# Substitutions in a minibinder against a Taibaiella LuxR family regulator

The target, a LuxR family two-component transcriptional regulator from Taibaiella (possibly a single domain of it): MVNILVVDHHPIFRLGLKHLLSQVPEYNVLAEAGNGAEAVDLAKKLSPDLVILDMQLSKLDGIKVTRQILAHSDQVRIIALSNFTMEDQVIDMINAGVKGLLFKSDDNDQILAAVQQVLRNEEYFCKGAVEILVNRFARGNPEVRSLINTSVFSKRELDIIKLICKEKTAREIGAILFISEKTVDFHRKKIIEKMEVKNMIGLVIYAIKNKIVNIYDTL

The starting minibinder, 89 residues long: SDSAEEARRLLRLMIRVARVIFRQMKDSGVSKKEVEKLRKMFQKIVKSGDFKGFDDDSGDKDALSALISALLVFLVVLLQHLKNDRRRR

Predicted structure:
């Protein structure tokens, strides 16, 4: 029997979580909390095995709730749910000691998978959270960012990206690089696919965000 | 120093993130052969603890920075394998 505390200020969301967790006979929703102060009190009193915690709580934020629960009992496992994707919030949650991290928009199967994995003493971070973390690690290190770009894109692809950001046409790029316009178009399609962007505007934005070009050089 | 401790905390977090990505790759159906190849590369980077302990203030910052850089490049490679990449088709 796994005793679970569900914490969210939204009663309908708590009802949905209880229904989802009831699909597994071993899971027992021991109590519910609508705010952070109540969550800390209940966690101390009832000693749940797992806390599923909304990070957007009134009165006492979810990061402080996490720290206070774990200061009292370091055996409690905490899964954080969040509506936001702000980078600092993700890192702060992990540093506070959560074992699981999902967005509320993640599907029910991911929530159940996270519970199972966290109960095995493993960490579960949803794909969106992982992407935020890796991008944050790369932002503060220009040399590493340059190495990452060369690991994702070939030298030819990087040359083409830079020329696109200088507003060169496929014909002009072909002339500069001594390749056909058709070859340029092939590389452009592959670049767009690798970047997971929709069009050339997305390509240019990606290149600036990832420091492939800097905006002063493109002007 | 505070800078060296911050770098060590970052390194530990990056290792945790790598473990999470490996788990997700196994669950998402990335081939076991590909996962094992990447895991061996990861272990080689981490085992290059030839960077020698992270508790000496004098040279630890340079060694930590090099390890962080190598691991970060590797995390980006792992993340690419996790996404549906048309190059794998």
């Amino acid at each position: 029997m796994v005793n679970i505390l569900v914490v969210d200020h939204h009663p309908i969301f708590r009802l949905g979580l209880k229904h989802l967790l009831s699909q597994v006979p071993e899971y027992n929703v021991l109590a519910e909390a609508g705010n952070g102060a109540e969550a800390v009190d209940l966690a101390k009193k009832l000693s749940p095995d797992l806390v599923i915690l909304d990070m957007q709580l009134s009165k006492l934020d979810g990061i402080k709730v996490t720290r206070q629960i774990l200061a009292h009992s370091d055996q409690v496992r905490i899964i954080a749910l969040s509506n936001f994707t702000m980078e600092d919030q993700v890192i702060d949650m992990i540093n506070a000691g959560v074992k699981g991290l999902l967005f509320k928009s993640d599907d029910n199967d991911q929530i159940l998978a996270a519970v199972q994995q966290v109960l095995r003493n493993e960490e579960y971070f949803c794909k969106g959270a992982v992407e935020i973390l890796v991008n944050r690690f790369a932002r503060g290190n220009p040399e590493v960012r340059s190495l990452i770009n060369t690991s994702v894109f070939s030298k030819r692809e990087l040359d083409i990206i830079k020329l696109i950001c200088k507003e060169k046409t496929a014909r002009e790029i072909g002339a500069i690089l001594f390749i056909s316009e058709k070859t340029v178009d092939f590389h452009r399609k592959k670049i767009i696919e690798k970047m997971e962007v929709k069009n050339m505007i997305g390509l240019v934005i990606y290149a600036i965000k990832n420091k492939i070009v800097n905006i002063y050089d493109t002007l | 120093s505070d800078s060296a401790e911050e770098a060590r905390r970052l390194l530990r977090l990056m290792i945790r993130v790598a473990r999470v990505i490996f788990r997700q790759m196994k669950d998402s159906g990335v081939s076991k052969k590909e996962v094992e190849k990447l895991r061996k590369m990861f272990q080689k980077i981490v085992k290059s603890g030839d960077f020698k302990g992270f508790d000496d203030d004098s040279g630890d910052k340079d060694a930590l920075s090099a390890l962080i850089s190598a691991l970060l490049v590797f995390l980006v490679v792992l993340l690419q394998h996790l996404k549906n990449d048309r190059r794998r088709r």

The site on the target comprised a loop bearing Glu123 and Phe125 and a helical, largely nonpolar surface including Val130, Val134, Phe137, Val144 and Ile148. Binder helix 1 reached from Phe137 to the loop, while helix 3 lay along the helical surface. Every structure and outcome described here was computed, and none was measured. Each mutant was made from, and compared with, the baseline, meaning the best design up to that point.

1. Changing Val20 to Gln in helix 1 gave a far better predicted binder. Valine had rested against target Glu123 and Phe125, whereas glutamine hydrogen-bonded to the backbone of both and touched Tyr124, Phe125 and Val130. Its amide probably suited the loop's available backbone groups. The binder also shifted, and its Arg23 exchanged a salt bridge with target Glu122 for a hydrogen bond to the Phe125 backbone. This mutant became the baseline.

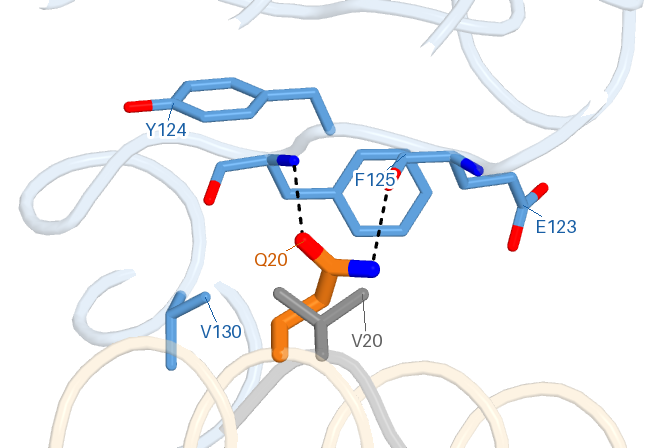
Val20 to Gln, with the old side chain gray, the new one orange, and target Glu123, Tyr124, Phe125 and Val130 blue. Throughout, dashed lines are the polar contacts of just the one model drawn; the text counts only contacts that most of the models share.

2. Ile21 to Trp in helix 1, with Asn84 to Met in a loop, was predicted to impair binding severely. No reliable complex emerged. Ile21 had touched target Val130, while Asn84 had no lasting contact, so crowding by the large indole was a plausible but unisolated cause.

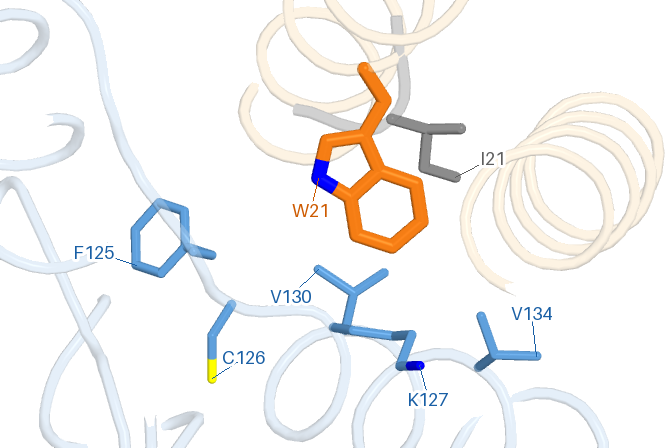
Ile21 to Trp beside target Phe125, Lys127, Val130 and Val134.

3. With Arg16 to Lys in helix 1, and Ser69 to Ala and Leu72 to Glu in helix 3, predicted binding was weaker. Lysine preserved the salt bridge to target Glu123, and position 69 remained peripheral. Glu72 hydrogen-bonded to target Asn141 but lost leucine's contacts with Ala138 and Val144, and the binder shifted. A carboxylate may have been a poor match for this nonpolar patch.

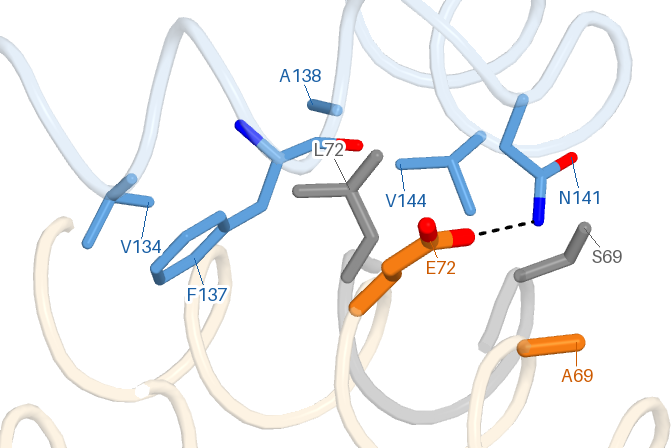
Leu72 to Glu and Ser69 to Ala near target Phe137, Ala138, Asn141 and Val144.

4. Lys44 to Glu in helix 2, with Leu72 to Thr and Val73 to Leu in helix 3, was predicted to be beneficial. The compact threonine retained contact with target Phe137, Ala138 and Val144, while Leu73 met Val144 as valine had. Position 44 stayed off the interface. Binder Ser69 gained a hydrogen bond to target Asn141, perhaps because Leu72 no longer lay against that residue. No substitution could be credited alone, and all three entered the baseline.

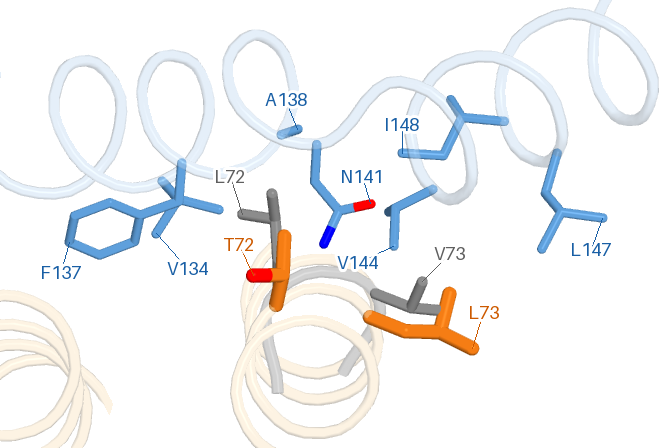
Leu72 to Thr and Val73 to Leu with target Phe137, Ala138, Asn141 and Val144.

5. Arg23 to Leu in helix 1, plus Ile68 to Phe and Leu79 to Asn in helix 3, made a far poorer predicted binder. It could not be placed with confidence. Leucine could not reproduce the arginine side chain's hydrogen bonding, and asparagine offered less nonpolar surface where Leu79 had met target Glu131 and Val134. Either might have mattered, as might added bulk at position 68, which had only grazed target Asn141.

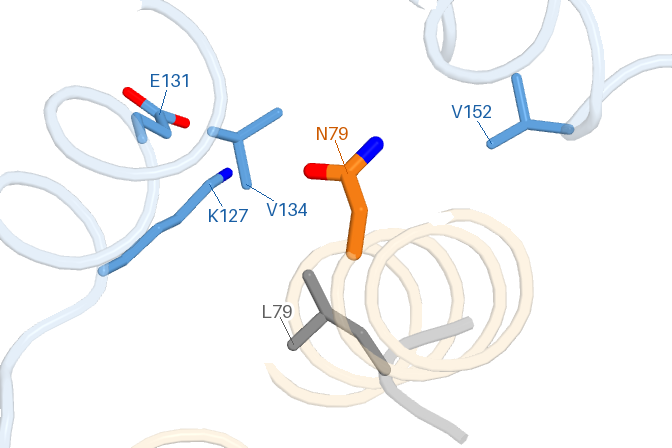
Leu79 to Asn near target Lys127, Glu131 and Val134.

6. Predicted affinity was much lower with Gln20 to Val, Gln24 to Trp and Leu73 to Met. Both helix 1 glutamines had hydrogen-bonded to the backbone of the target loop, and neither replacement did. Trp24 lay against target Cys126, Lys127 and Val130, and Met73 extended to Glu143 and Leu147, but broader contact apparently did not compensate.

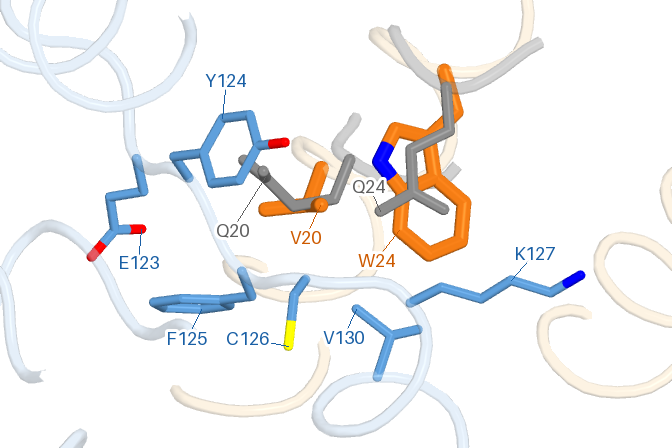
Gln20 to Val and Gln24 to Trp along target Glu123 through Lys127 and Val130.

7. Met41 to Glu in helix 2 was predicted to be roughly neutral. Neither side chain engaged the target consistently, which probably explained why a new charge was tolerated. The baseline kept methionine.

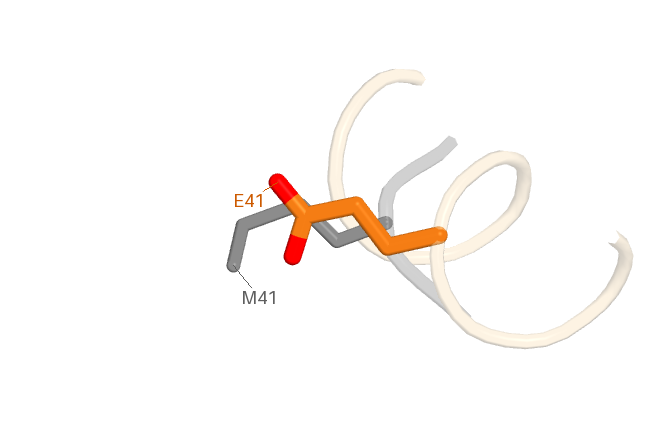
Met41 to Glu, with no target residue near enough to draw.

8. Thr72 to Tyr was predicted to be strongly deleterious. The mutant had no dependable binding orientation. Threonine, like leucine before it, had fitted against target Phe137, Ala138 and Val144, and that space was probably too tight for a rigid aromatic ring.

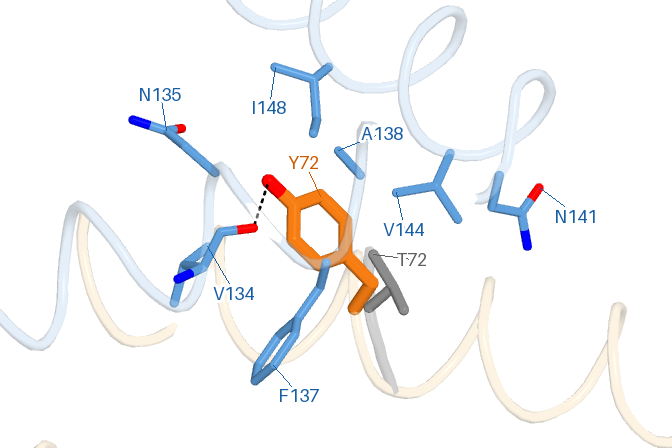
Thr72 to Tyr among target Val134, Phe137, Ala138 and Val144.

9. After substitution of Leu13 to Lys in helix 1, predicted binding was far weaker. No convincing complex was obtained. Leucine had nestled against target Ile94 and Phe137, where a charged amine would probably lose water without finding a partner.

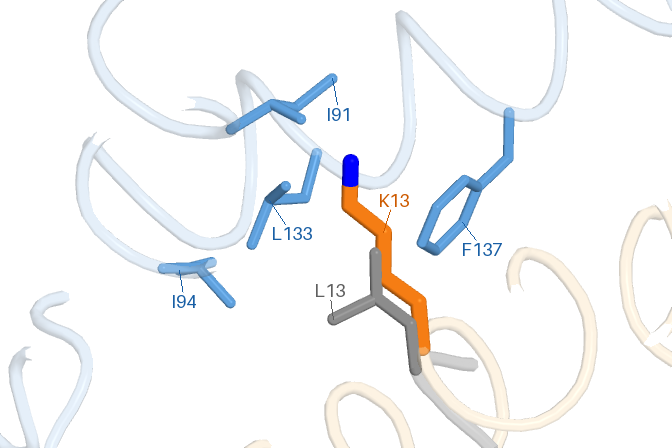
Leu13 to Lys, overlaid on the earlier design's pose, with target Ile91, Ile94, Leu133 and Phe137.

10. Combining Gln20 to Leu, Arg23 to His and Leu79 to Trp gave a much poorer predicted binder. Leu20 still touched the target loop but lacked glutamine's hydrogen bonds, and the shorter His23 lost the bond to the Phe125 backbone. Trp79 additionally reached target Lys127 and Val130, while binder Leu75 lost contact with Val134. As in mutant 6, extra bulk seemed a poor exchange for hydrogen bonds to the loop.

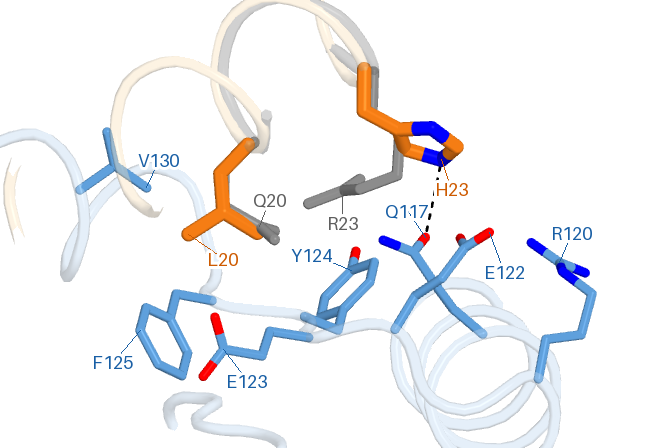
Gln20 to Leu and Arg23 to His with target Gln117, Glu122, Glu123, Tyr124 and Phe125.

11. Lys33 to Glu in helix 2, Asp60 to Ile in a loop and Val76 to Leu in helix 3 were together predicted to impair binding greatly. The binder's placement became uncertain. Of the original residues, only Val76 had steadily touched the target, at Val134 and Ile148. Leucine may have fitted badly there, although the other substitutions could have disturbed the binder's own fold.

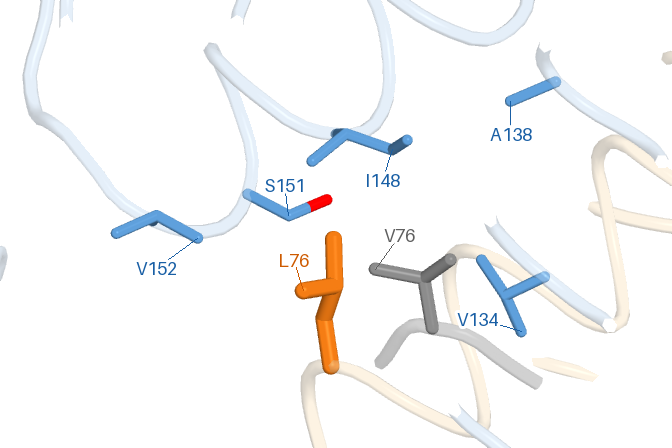
Val76 to Leu near target Val134, Ala138 and Ile148.

12. For Leu10 to Val and Leu13 to Gln in helix 1, with Leu79 to Tyr, predicted affinity was far lower. The shorter Val10 scarcely reached target Phe137, and Gln13 gave up Ile94 while hydrogen-bonding to Asn95. Tyr79 bonded to the target Lys127 backbone, but binder Leu75 again lost Val134. The new polar contacts apparently could not offset thinner nonpolar packing.

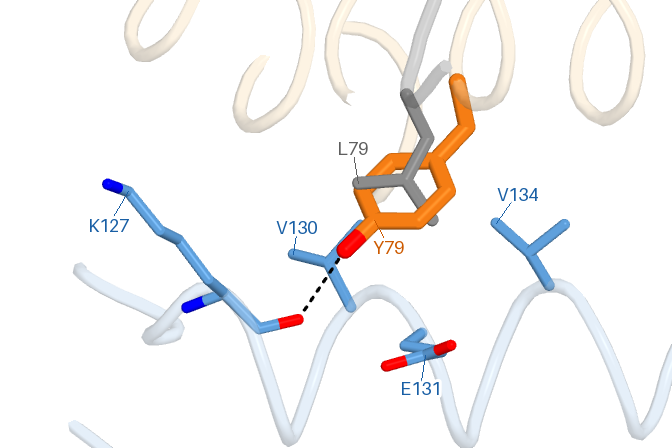
Leu79 to Tyr beside target Lys127, Val130, Glu131 and Val134.

13. Leu13 to Asn with Arg16 to Lys was predicted to be deleterious. Asn13 hydrogen-bonded to target Asn95 but left both Ile94 and Phe137. Lys16 touched target Glu123 and Phe125, this time without the salt bridge. Either loss could have contributed, though the result agreed with mutants 9 and 12 in suggesting that position 13 needed a nonpolar side chain.

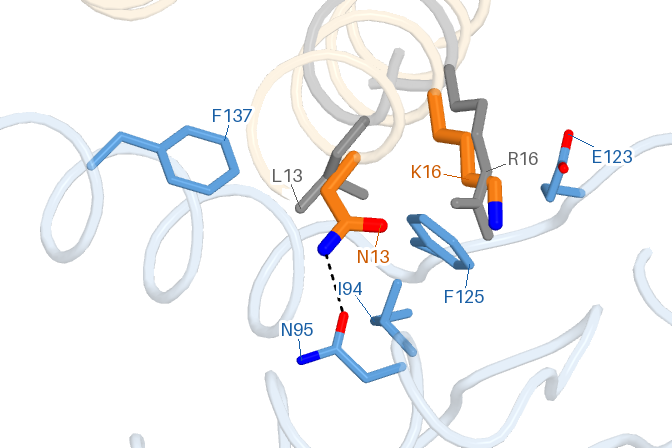
Leu13 to Asn and Arg16 to Lys with target Ile94, Asn95, Glu123, Phe125 and Phe137.

14. Ser69 to Thr and Gln80 to Phe, both in helix 3, were predicted to improve binding. Threonine kept serine's hydrogen bond to target Asn141, neither residue at position 80 made a persistent target contact, and binder Val76 lost touch with target Val134. These contacts did not explain the gain. Both substitutions joined the baseline.

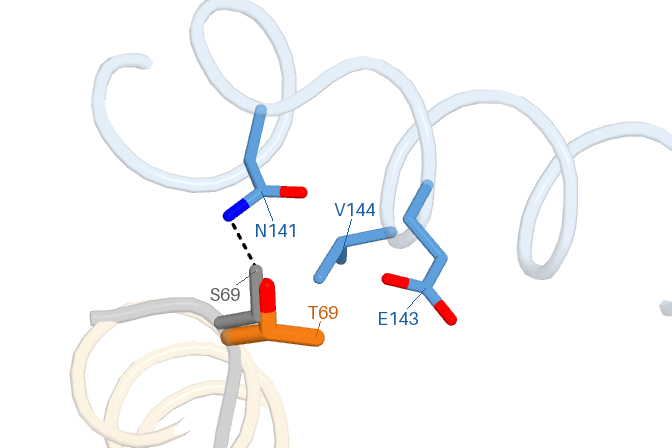
Ser69 to Thr near target Asn141, Glu143 and Val144.

15. Predicted binding was much weaker with Met41 to Glu, Leu67 to Trp and Val76 to Glu. Position 41 and helix 3 position 67 remained off the interface, whereas Glu76 lay against target Val134 as well as valine's partner, Ile148. Binder Gln20 also lost contact with target Val130. Charge on a nonpolar surface was a likely cause, though this mutant did not isolate it.

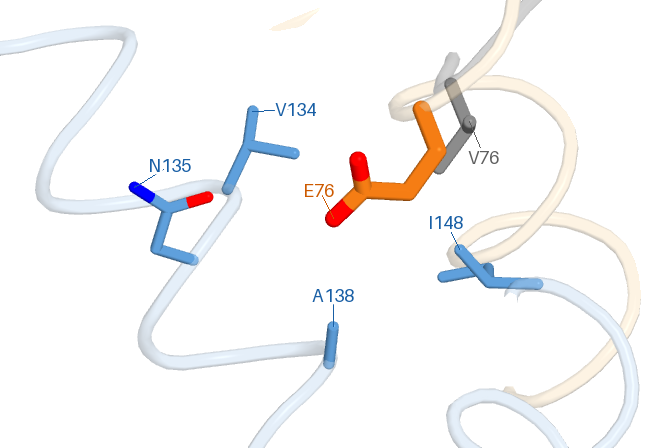
Val76 to Glu with target Val134, Asn135, Ala138 and Ile148.

16. Val76 to Glu alone yielded a far poorer predicted binder. Glutamate touched target Val134 and Ala138 in addition to Ile148, but none of these side chains could stabilize a carboxylate, so the cost of burying it probably outweighed the added contact. This substitution could have accounted for mutant 15 by itself.

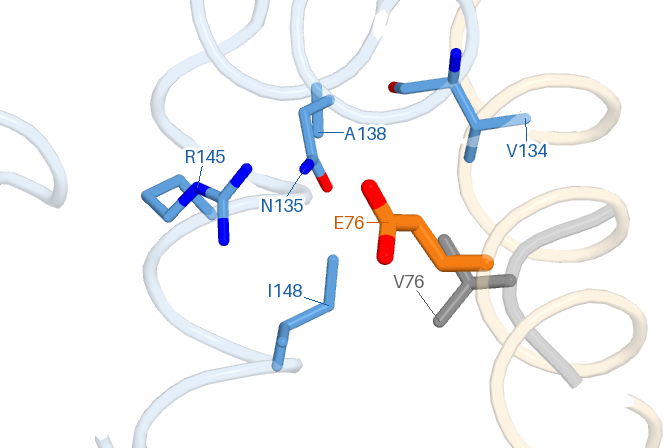
Val76 to Glu with target Val134, Ala138, Arg145 and Ile148.

The best design was mutant 14, a far better predicted binder than the starting design, with a confidently modelled interface. It carried Val20 to Gln, Lys44 to Glu, Ser69 to Thr, Leu72 to Thr, Val73 to Leu and Gln80 to Phe.

Its sequence: SDSAEEARRLLRLMIRVARQIFRQMKDSGVSKKEVEKLRKMFQEIVKSGDFKGFDDDSGDKDALSALITALTLFLVVLLFHLKNDRRRR

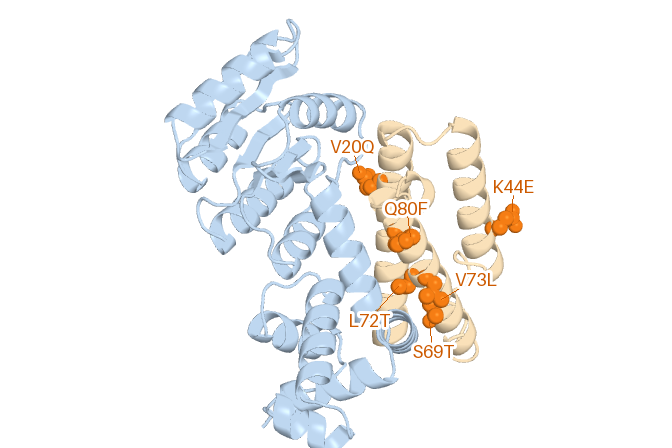
The final complex, with the target pale blue, the binder pale orange and side chains that differ from the start as orange spheres.

Against this target, the predictions favored polar side chains facing the loop: Gln20, Arg23 and Gln24 hydrogen-bonded to its backbone, and Arg16 paired with target Glu123. Glutamine at position 20 was the only gain traced to a single substitution. Elsewhere they favored aliphatic packing, with binder Leu10, Leu13, Met14, Val17 and Leu75 around target Phe137, and binder Ile21, Leu73, Val76 and Leu79 against target Val130, Val144, Ile148 and Val134, respectively. A compact, uncharged residue suited position 72, while a small hydroxyl side chain at 69 met target Asn141 and binder Lys83 paired with target Glu131.

The clearest things to avoid were charge at positions 13 and 76 and an aromatic ring at 72. Combined mutants also argued, less directly, against large aromatics at 21, 24 and 79, and against giving up hydrogen bonds to the target loop for more contact area.